The target was a response regulator transcription factor from Adlercreutzia, possibly a single domain of the protein. The binder, an antibody Fv, sat on a largely helical patch that mixed charged and nonpolar side chains with a short loop.

Target sequence: MAAVAVIAIVTLLVLNKREIDERWGLAFLGKRATEEDERSRLAHRCAEVATRGRLTPREGEVLELLAEGKSLSGVASELIIAEGTAKAHTRHIYEKLGINTRQELLDLLMAES

Starting binder: VH: QVQLVQSGAEVKKPGSSVKVSCKASGGTLSNSLTSWVRQAPGQGLEWMGWIIIADGDTNYAQKFQGRVIITADESSNTAYMELNSLKSEDTAVYYCAKEGGGGGGGGGGGNSYGLAIWGQGTMVTVSS VL: DIVLTQTPLSLPVSLGDQASISCRSSQSVVDNDLGTYFHWYLQKPGQSPKLLIYKVSNRASGVPDRFSGSGSGTDFTLKISRVEAEDLGVYFCSQSDKDQRVTFGAGTKLELK

Predicted complex (target, then binder):
Amino acid sequence: MAAVAVIAIVTLLVLNKREIDERWGLAFLGKRATEEDERSRLAHRCAEVATRGRLTPREGEVLELLAEGKSLSGVASELIIAEGTAKAHTRHIYEKLGINTRQELLDLLMAES
Amino acid sequence: QVQLVQSGAEVKKPGSSVKVSCKASGGTLSNSLTSWVRQAPGQGLEWMGWIIIADGDTNYAQKFQGRVIITADESSNTAYMELNSLKSEDTAVYYCAKEGGGGGGGGGGGNSYGLAIWGQGTMVTVSS
Amino acid sequence: DIVLTQTPLSLPVSLGDQASISCRSSQSVVDNDLGTYFHWYLQKPGQSPKLLIYKVSNRASGVPDRFSGSGSGTDFTLKISRVEAEDLGVYFCSQSDKDQRVTFGAGTKLELK
């Protein structure tokens, strides 16, 4: 009685562990695929928004970095420009798109065209 | 280190125009915001506008909109401010000033912000 | 335009005194998205202005630690813990707002009693 129950519990734990490991592996791969798909959708959406907003090439680069979640300091470092310059580009982007905040930018990028 | 050298003093008649130059050495203006600020004798600082030299984007103070033109020549590393329809109250020292950072500083431009580098100033006198 | 009101306009001191200069904006200059672009400058007699403090509280290169900046919202303060002769001159506050416009306060003259 007790030995059979212990074997059943251990067997169940082993089977669940394997299934859990496979599910976690599949979840990780699905998470990566979903993140890559979202990044691709964001990149295409950024290009569309930049065209519709008549953004300059530099503003388009700033838009992509903002969409990736970079701070103004991060944008400045990436583009090798001063932070005040990155701020000015960001304000021009917001003005051309009729928005005021990063959240509004993200909402715009996620909205259906 | 980055230095801003401005053109010399000018005496102008009312109704004329002036164009002041600001040349950078030891670094580039291309990666930073460049402002023009003036100071009438005995008065405070008055911002006129800025330019992002790499793409020519400008922003002007409302008081100067329509009279000021800020330009740049990226190949000569020089910014310009032109003020039209001069009046006696335009008598002032005109400064160019560059924000810090952007990798354009000649000794390792840190990411400092605000107008970190100032030209020596250009006196413009408007008199009949 | 955002108006910056400095107080006092003249601040007589003895060397070694602590000095405090206030700057109030007509509306909030805090931008939780882009940062707070509020700065302090010193102009010594016959010289160009010099950046002292950027983004509220950061000392510019070469500025002694007796200078400190603080504030939030509409109220900002520059403090000098022990005034030295080289600190005499006119102090200006400055801001760059969400409209990308720059304004200066009228200045505070720090002078000997």
């Amino acid at each position: 009685m007790a030995a059979v129950a212990v074997i059943a519990i251990v067997t169940l734990l082993v089977l669940n562990k394997r299934e859990i490991d496979e599910r976690w592996g599949l979840a990780f791969l699905g998470k990566r695929a979903t993140e890559e798909d979202e990044r691709s959708r964001l990149a295409h959406r950024c290009a569309e928004v930049a065209t519709r907003g008549r953004l300059t090439p530099r503003e388009g680069e700033v838009l992509e970095l903002l969409a990736e979640g970079k701070s103004l300091s991060g944008v400045a470092s990436e583009l090798i420009i001063a932070e005040g310059t990155a701020k000015a580009h960001t304000r021009h982007i917001y003005e051309k798109l009729g928005i005021n905040t990063r959240q509004e930018l993200l909402d715009l990028l996620m909205a259906e065209s | 280190q980055v230095q801003l050298v401005q053109s010399g003093a000018e005496v102008k008649k009312p109704g004329s125009s002036v164009k002041v130059s600001c040349k950078a050495s030891g670094g580039t203006l291309s990666n930073s915001l460049t402002s023009w600020v003036r100071q009438a004798p005995g008065q405070g600082l008055e911002w006129m506008g800025w330019i992002i030299i790499a793409d020519g984007d400008t922003n002007y103070a409302q008081k100067f909109q329509g009279r000021v033109i800020i330009t740049a020549d990226e190949s000569s590393n020089t910014a310009y401010m032109e003020l039209n329809s001069l009046k006696s109250e335009d008598t002032a020292v005109y400064y160019c000033a560059k924000e810090g950072g952007g990798g354009g500083g000649g000794g390792g431009g840190g990411n400092s912000y605000g107008l970190a580098i100032w030209g020596q100033g250009t006196m413009v006198t408007v008199s009949s | 335009d955002i108006v910056l009101t400095q107080t006092p306009l003249s601040l007589p001191v003895s060397l070694g005194d602590q000095a405090s200069i206030s700057c109030r904006s007509s509306q909030s200059v805090v931008d939780n998205d882009l940062g707070t672009y509020f700065h302090w400058y010193l102009q010594k007699p016959g010289q160009s202005p010099k950046l002292l403090i950027y983004k509220v509280s950061n000392r510019a290169s070469g500025v002694p630690d007796r200078f400190s900046g603080s504030g939030s919202g509409t109220d900002f303060t520059l403090k000098i813990s022990r005034v030295e002769a080289e600190d005499l001159g006119v102090y200006f506050c400055s801001q760059s707002d969400k409209d990308q416009r720059v304004t200066f306060g009228a200045g505070t003259k720090l002078e000997l009693k």

All structures here were computed, and every outcome was a prediction rather than a measured affinity. H: and L: mark the binder's heavy and light chains, each numbered sequentially, and unprefixed residues belong to the target. Each variant was built from the working design, the best one so far.

## Variant 1

H:G102D replaced a CDR-H3 glycine that grazed I80, I81 and A82, and L:Y37F replaced a CDR-L1 tyrosine hydrogen-bonded to E83. The variant was predicted to bind about as well as the working design and was set aside. H:D102 found no steady partner, while L:F37, lacking the hydroxyl, only packed against E83, G84 and K87. A new L:D31–K87 salt bridge may have compensated.

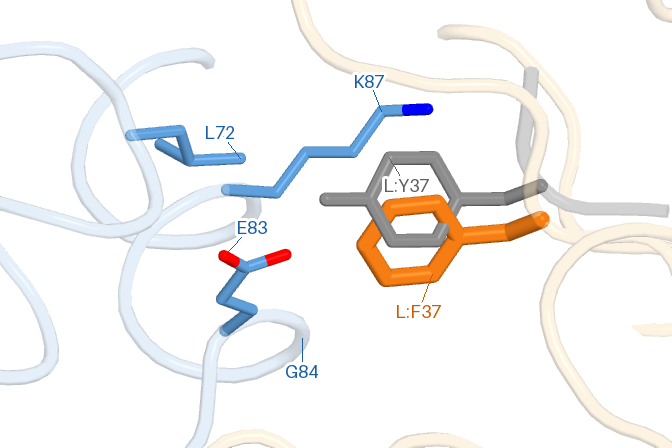
L:Y37F near target L72, E83, G84 and K87, with the old side chain gray, the new one orange and target residues blue. Here and below, any dashes link polar atoms that lie close in one sampled model; the text goes by what most predictions agree on, which may be fewer bonds.

## Variant 2

H:S32L changed a CDR-H1 serine that brushed A82 and T85, and L:K55R changed the CDR-L2 salt-bridge partner of E83. The pair likely made a poorer binder. No reliable pose emerged. Arginine preserved the charge, so size or geometry may have mattered at either position.

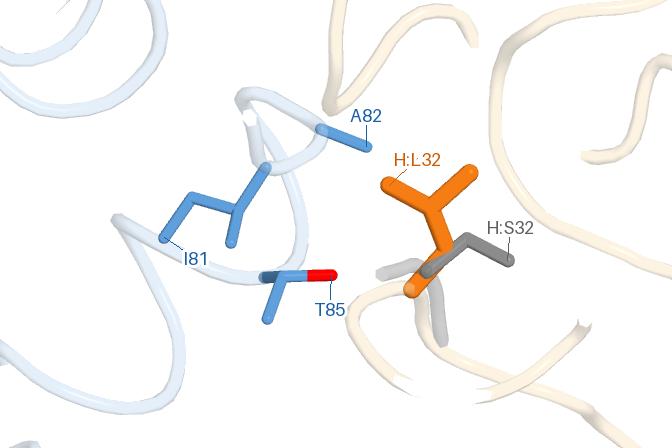
H:S32L, overlaid on the earlier pose, near target I81, A82 and T85.

## Variant 3

H:N31D, H:E99T and L:Q100D altered a backbone partner of A82, a hydrogen-bond partner of G84 and T85, and a CDR-L3 residue lying against R91, respectively. This variant was modelled as the weaker binder and could not be placed with confidence. Threonine may have been too short to reach G84 and T85, though any of the three could have been responsible.

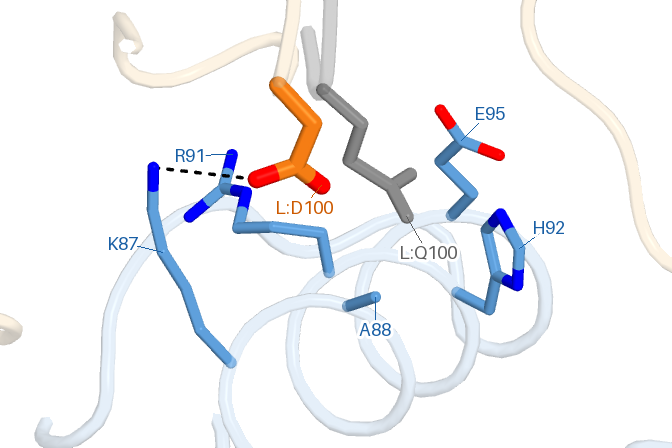
L:Q100D near target K87, A88 and R91.

## Variant 4

H:G102P, H:Y113H and L:D31Q replaced the glycine beside I80–A82, a tyrosine hydrogen-bonded to E83, and a CDR-L1 aspartate that skimmed R91. With these in place, predicted binding was looser. The pose was uncertain, although proline could plausibly have constrained the glycine-rich CDR-H3.

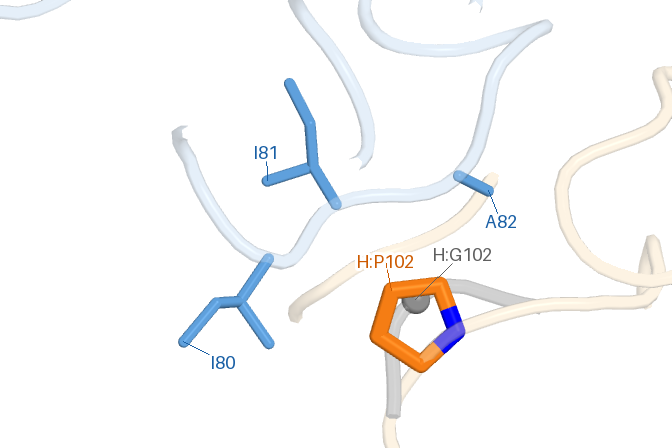
H:G102P near target I80, I81 and A82.

## Variant 5

H:Y113S replaced that same tyrosine at E83, and L:S96L replaced a CDR-L3 serine whose backbone bonded to K87. Together they likely made a tighter binder, which became the working design. H:S113 still packed against E83, L:L96 only grazed K87, and H:L33 gained packing with T85. Both old hydrogen bonds disappeared, so the benefit may have come from the interface settling differently.

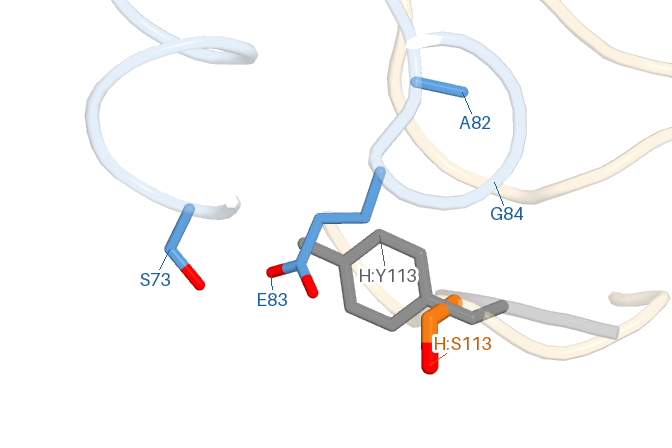
H:Y113S near target S73, A82, E83 and G84.

## Variant 6

H:N31A, L:K98D and L:Q100Y changed an asparagine against I81 and A82, a CDR-L3 lysine at the edge of K87 and R91, and a glutamine now bonded to K87 and packed against A88 and R91. They produced a predicted loss in binding, with no trustworthy pose. Tyrosine may have been too bulky for the glutamine's place.

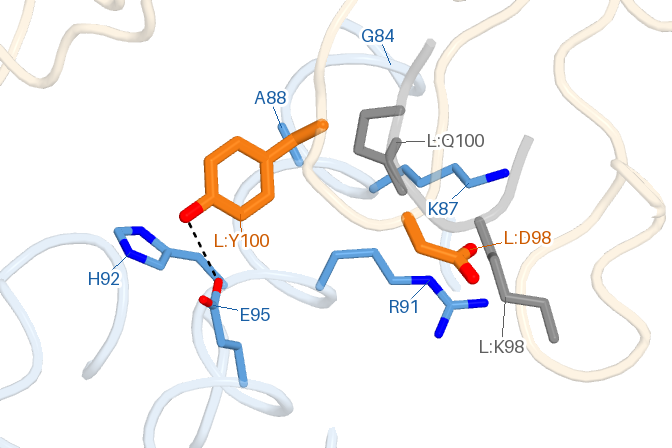
L:Q100Y and L:K98D near target K87, A88 and R91.

## Variant 7

L:K98Y alone replaced the lysine that skirted K87 and R91. The variant was computed to be about as good a binder as the working design and was not kept. The ring packed against R91 and removed a positive charge from a basic neighborhood, but this apparently offered little net benefit.

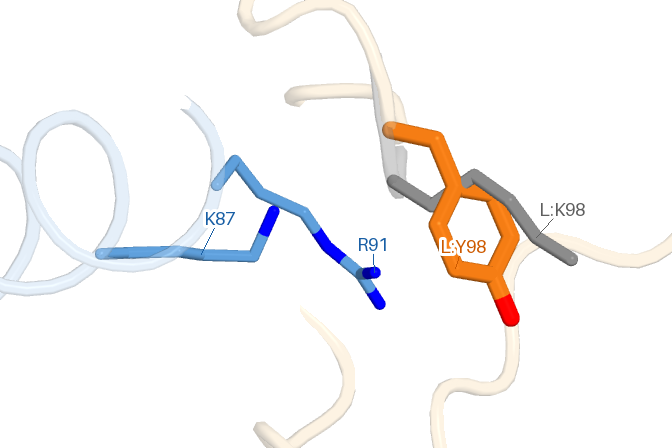
L:K98Y near target K87 and R91.

## Variant 8

L:Q100G removed the side chain that contacted K87, A88 and R91. The result was likely a poorer binder. Glycine kept only a glancing contact with R91, and new packing between L:L96 and K87 did not make up the difference. This single substitution suggested that the glutamine's reach and hydrogen bonding mattered.

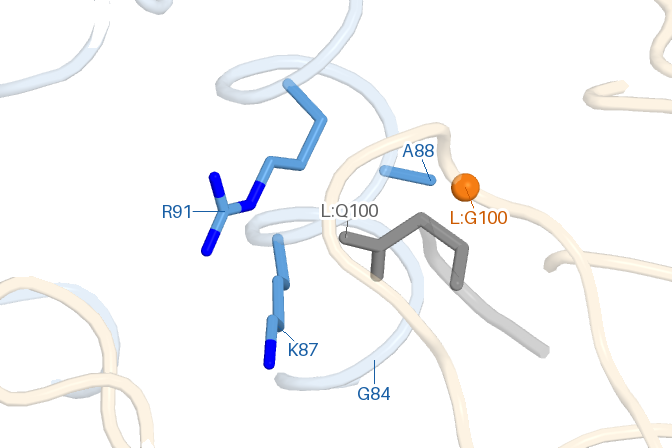
L:Q100G near target G84, K87, A88 and R91.

## Variant 9

H:N31Y, H:D57E and L:D97E altered the asparagine at I81 and A82, a CDR-H2 aspartate bonded to H92, and an aspartate whose backbone bonded to K87. Predicted binding was neither stronger nor weaker, and the working design stood. The old contacts survived, while H:Y31 added a backbone bond to T85 and H:E57 packed against H92. Both acids kept their charge, perhaps explaining the tolerance.

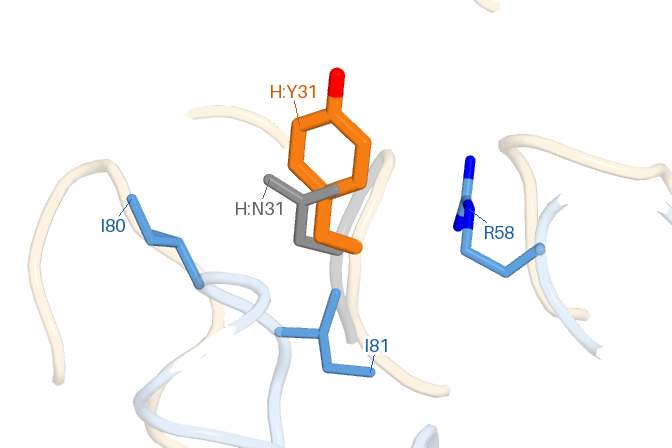
H:N31Y near target R58, I80 and I81.

## Variant 10

H:N31S shortened the same asparagine, and H:D55G removed a CDR-H2 aspartate hydrogen-bonded to H89. The variant was expected to bind more loosely. H:S31 retained its contacts with I81 and A82, whereas H:G55 had no lasting contact, making the missing H89 bond the likelier cause.

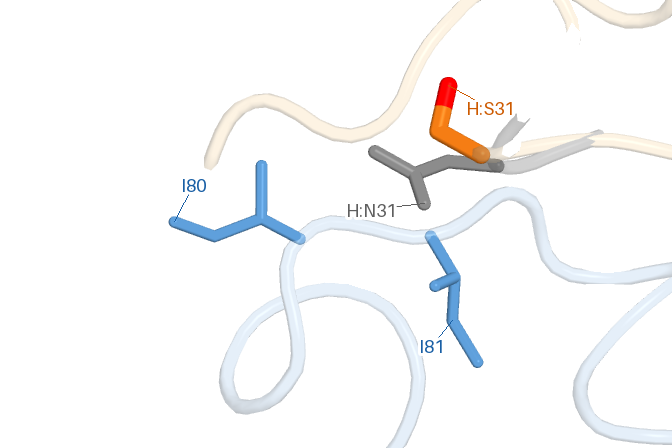
H:N31S near target I80 and I81.

## Variant 11

H:I52T and H:D55Y replaced a CDR-H2 isoleucine resting on T85 and the aspartate at H89. They likely made a looser binder, and its position was unresolved. Reduced nonpolar packing or an aromatic ring in place of the acid could each have contributed.

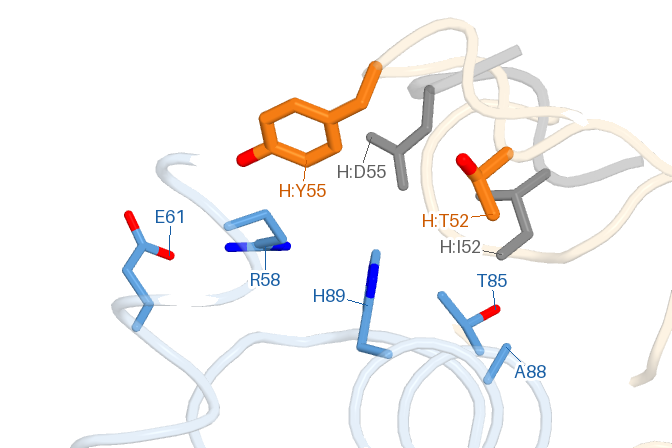
H:D55Y and H:I52T near target T85, A88 and H89.

## Variant 12

H:G56D and H:S112E changed residues without steady target contacts, while L:K98W changed the lysine bordering K87 and R91. They produced a large predicted gain in binding and were carried forward.

Neither new acid made a steady contact, but L:W98 packed against T90, R91 and Y94. L:D99 gained a salt bridge with R91 and L:Q100 bonded to the G84 backbone, while H:L33 lost T85 and H:W50 lost A88. The broad indole plausibly covered more surface than tyrosine had in variant 7, although it was never tested alone.

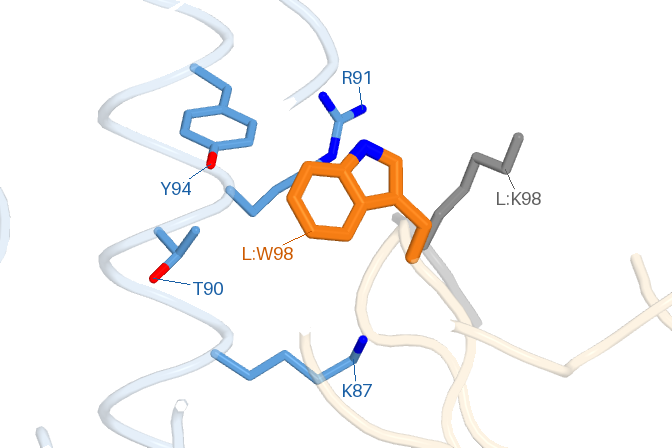
L:K98W near target K87, T90, R91 and Y94.

## Variant 13

L:K55Y replaced the lysine paired with E83, and L:Q100T replaced the glutamine contacting G84, K87 and A88. The variant was predicted to be a far worse binder than the working design. L:Y55 hardly reached E83, L:T100 packed only against R91, and the L:D33–R102 salt bridge broke. New heavy-chain contacts apparently could not offset two lost salt bridges and the glutamine's hydrogen bond.

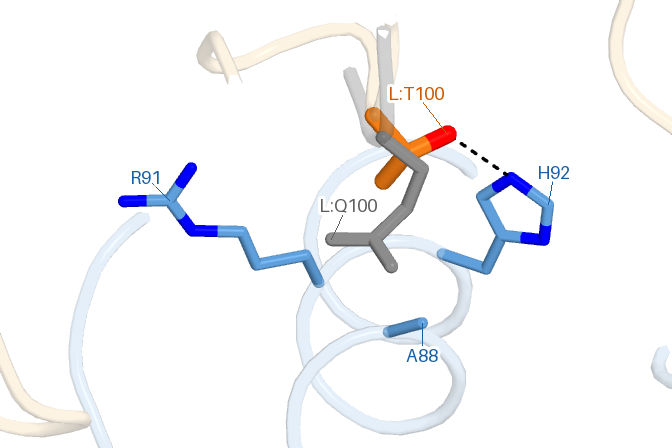
L:Q100T near target A88, R91 and H92, with the old binder overlaid on the new pose.

## Variant 14

H:G100Y and H:G102P changed CDR-H3 glycines that lightly touched the I80–A82 loop, and L:D33T changed the CDR-L1 salt-bridge partner of R102. This was likely a much poorer binder, with no dependable pose. Crowding or stiffening CDR-H3 and removing the charge opposite R102 were both plausible causes.

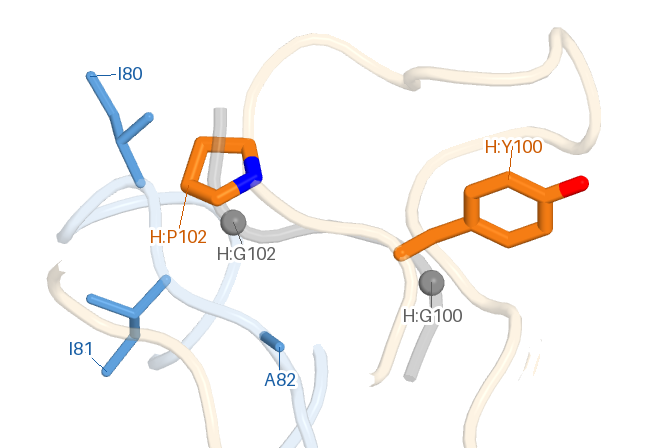
H:G102P and H:G100Y near target I80, I81 and A82.

## Variant 15

H:D55S alone replaced the aspartate that bonded to and packed against H89. It was modelled as the weaker binder. Serine scarcely touched H89, and added contacts from H:W50 and H:E99 did not compensate. Consistent with variants 10 and 11, this position seemed to need a carboxylate within reach of the histidine.

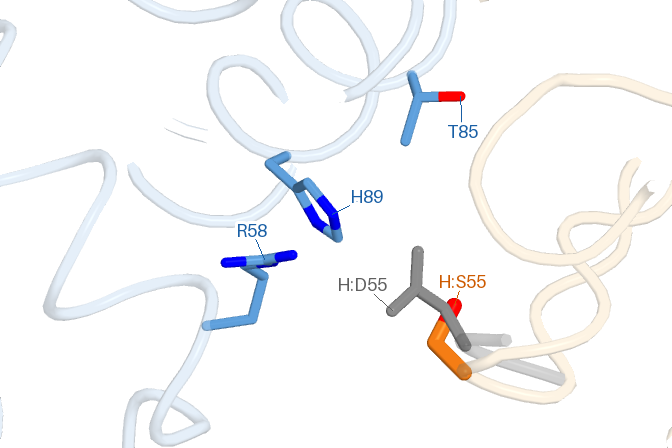
H:D55S near target R58, T85 and H89.

## Variant 16

H:I52F and H:S113D replaced the isoleucine on T85 and the serine against E83. With both present, predicted binding was far looser, and no convincing pose remained. Aspartate may have repelled E83, or phenylalanine may have crowded T85.

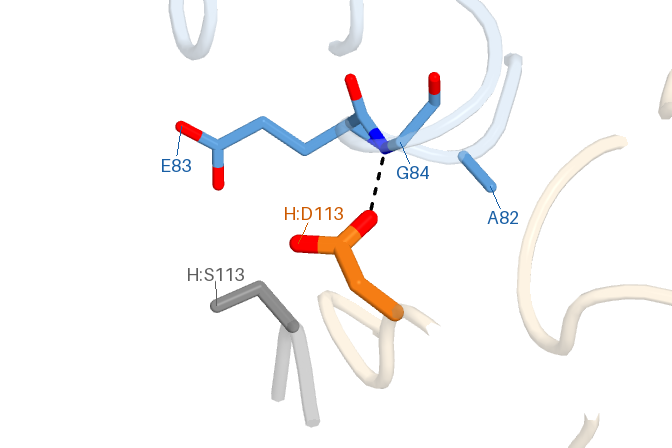
H:S113D near target A82, E83 and G84.

## Variant 17

H:N31Y, this time alone, replaced the asparagine that packed against I81 and bonded through its backbone to A82 and T85. It likely made a tighter binder and was adopted. Tyrosine kept the same contacts, and H:D57 lost its packing against H92, so the contacts did not explain the gain. Variant 9, with different accompanying substitutions and an earlier background, had shown no such benefit.

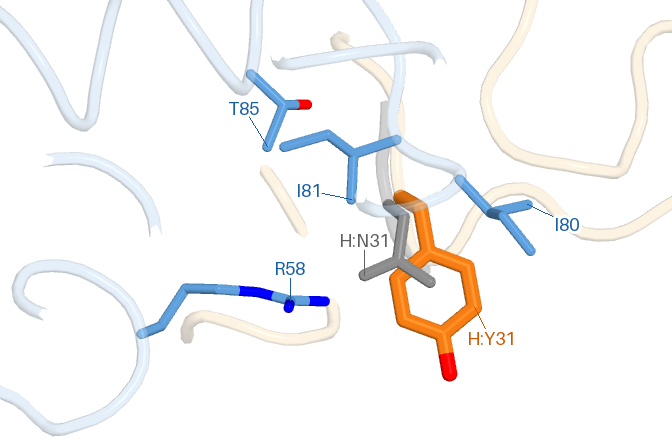
H:N31Y near target R58, I80, I81 and T85.

## What the predictions favored

Variant 17 was the best design overall, with a confidently modelled interface and far better predicted binding than the start. It carried H:N31Y, H:G56D, H:S112E, H:Y113S, L:S96L and L:K98W.

Final binder: VH: QVQLVQSGAEVKKPGSSVKVSCKASGGTLSYSLTSWVRQAPGQGLEWMGWIIIADDDTNYAQKFQGRVIITADESSNTAYMELNSLKSEDTAVYYCAKEGGGGGGGGGGGNESGLAIWGQGTMVTVSS VL: DIVLTQTPLSLPVSLGDQASISCRSSQSVVDNDLGTYFHWYLQKPGQSPKLLIYKVSNRASGVPDRFSGSGSGTDFTLKISRVEAEDLGVYFCSQLDWDQRVTFGAGTKLELK

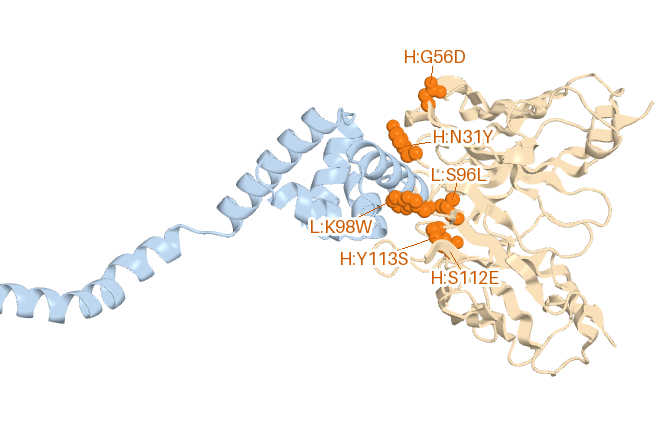
The final complex, with the target pale blue, the binder pale orange and side chains that differ from the start as orange spheres.

Single substitutions gave the clearest evidence. The predictions favored glutamine at L:100 reaching G84, K87 and A88, aspartate at H:55 bonding to H89, and tyrosine at H:31 beside I81. With less direct support, they favored tryptophan at L:98 across T90, R91 and Y94, isoleucine at H:52 on T85, and a small neutral residue at H:113. Complementary charges completed the interface, with L:K55 facing E83, L:D33 facing R102 and L:D99 facing R91, while H:E99 bonded to G84 and H:D57 to H92.

The predictions argued most clearly against shortening L:Q100 or H:D55. Removing salt-bridge partners, placing an acid at H:113 beside E83 and putting proline at H:102 also looked best avoided, though each was tried only alongside other substitutions.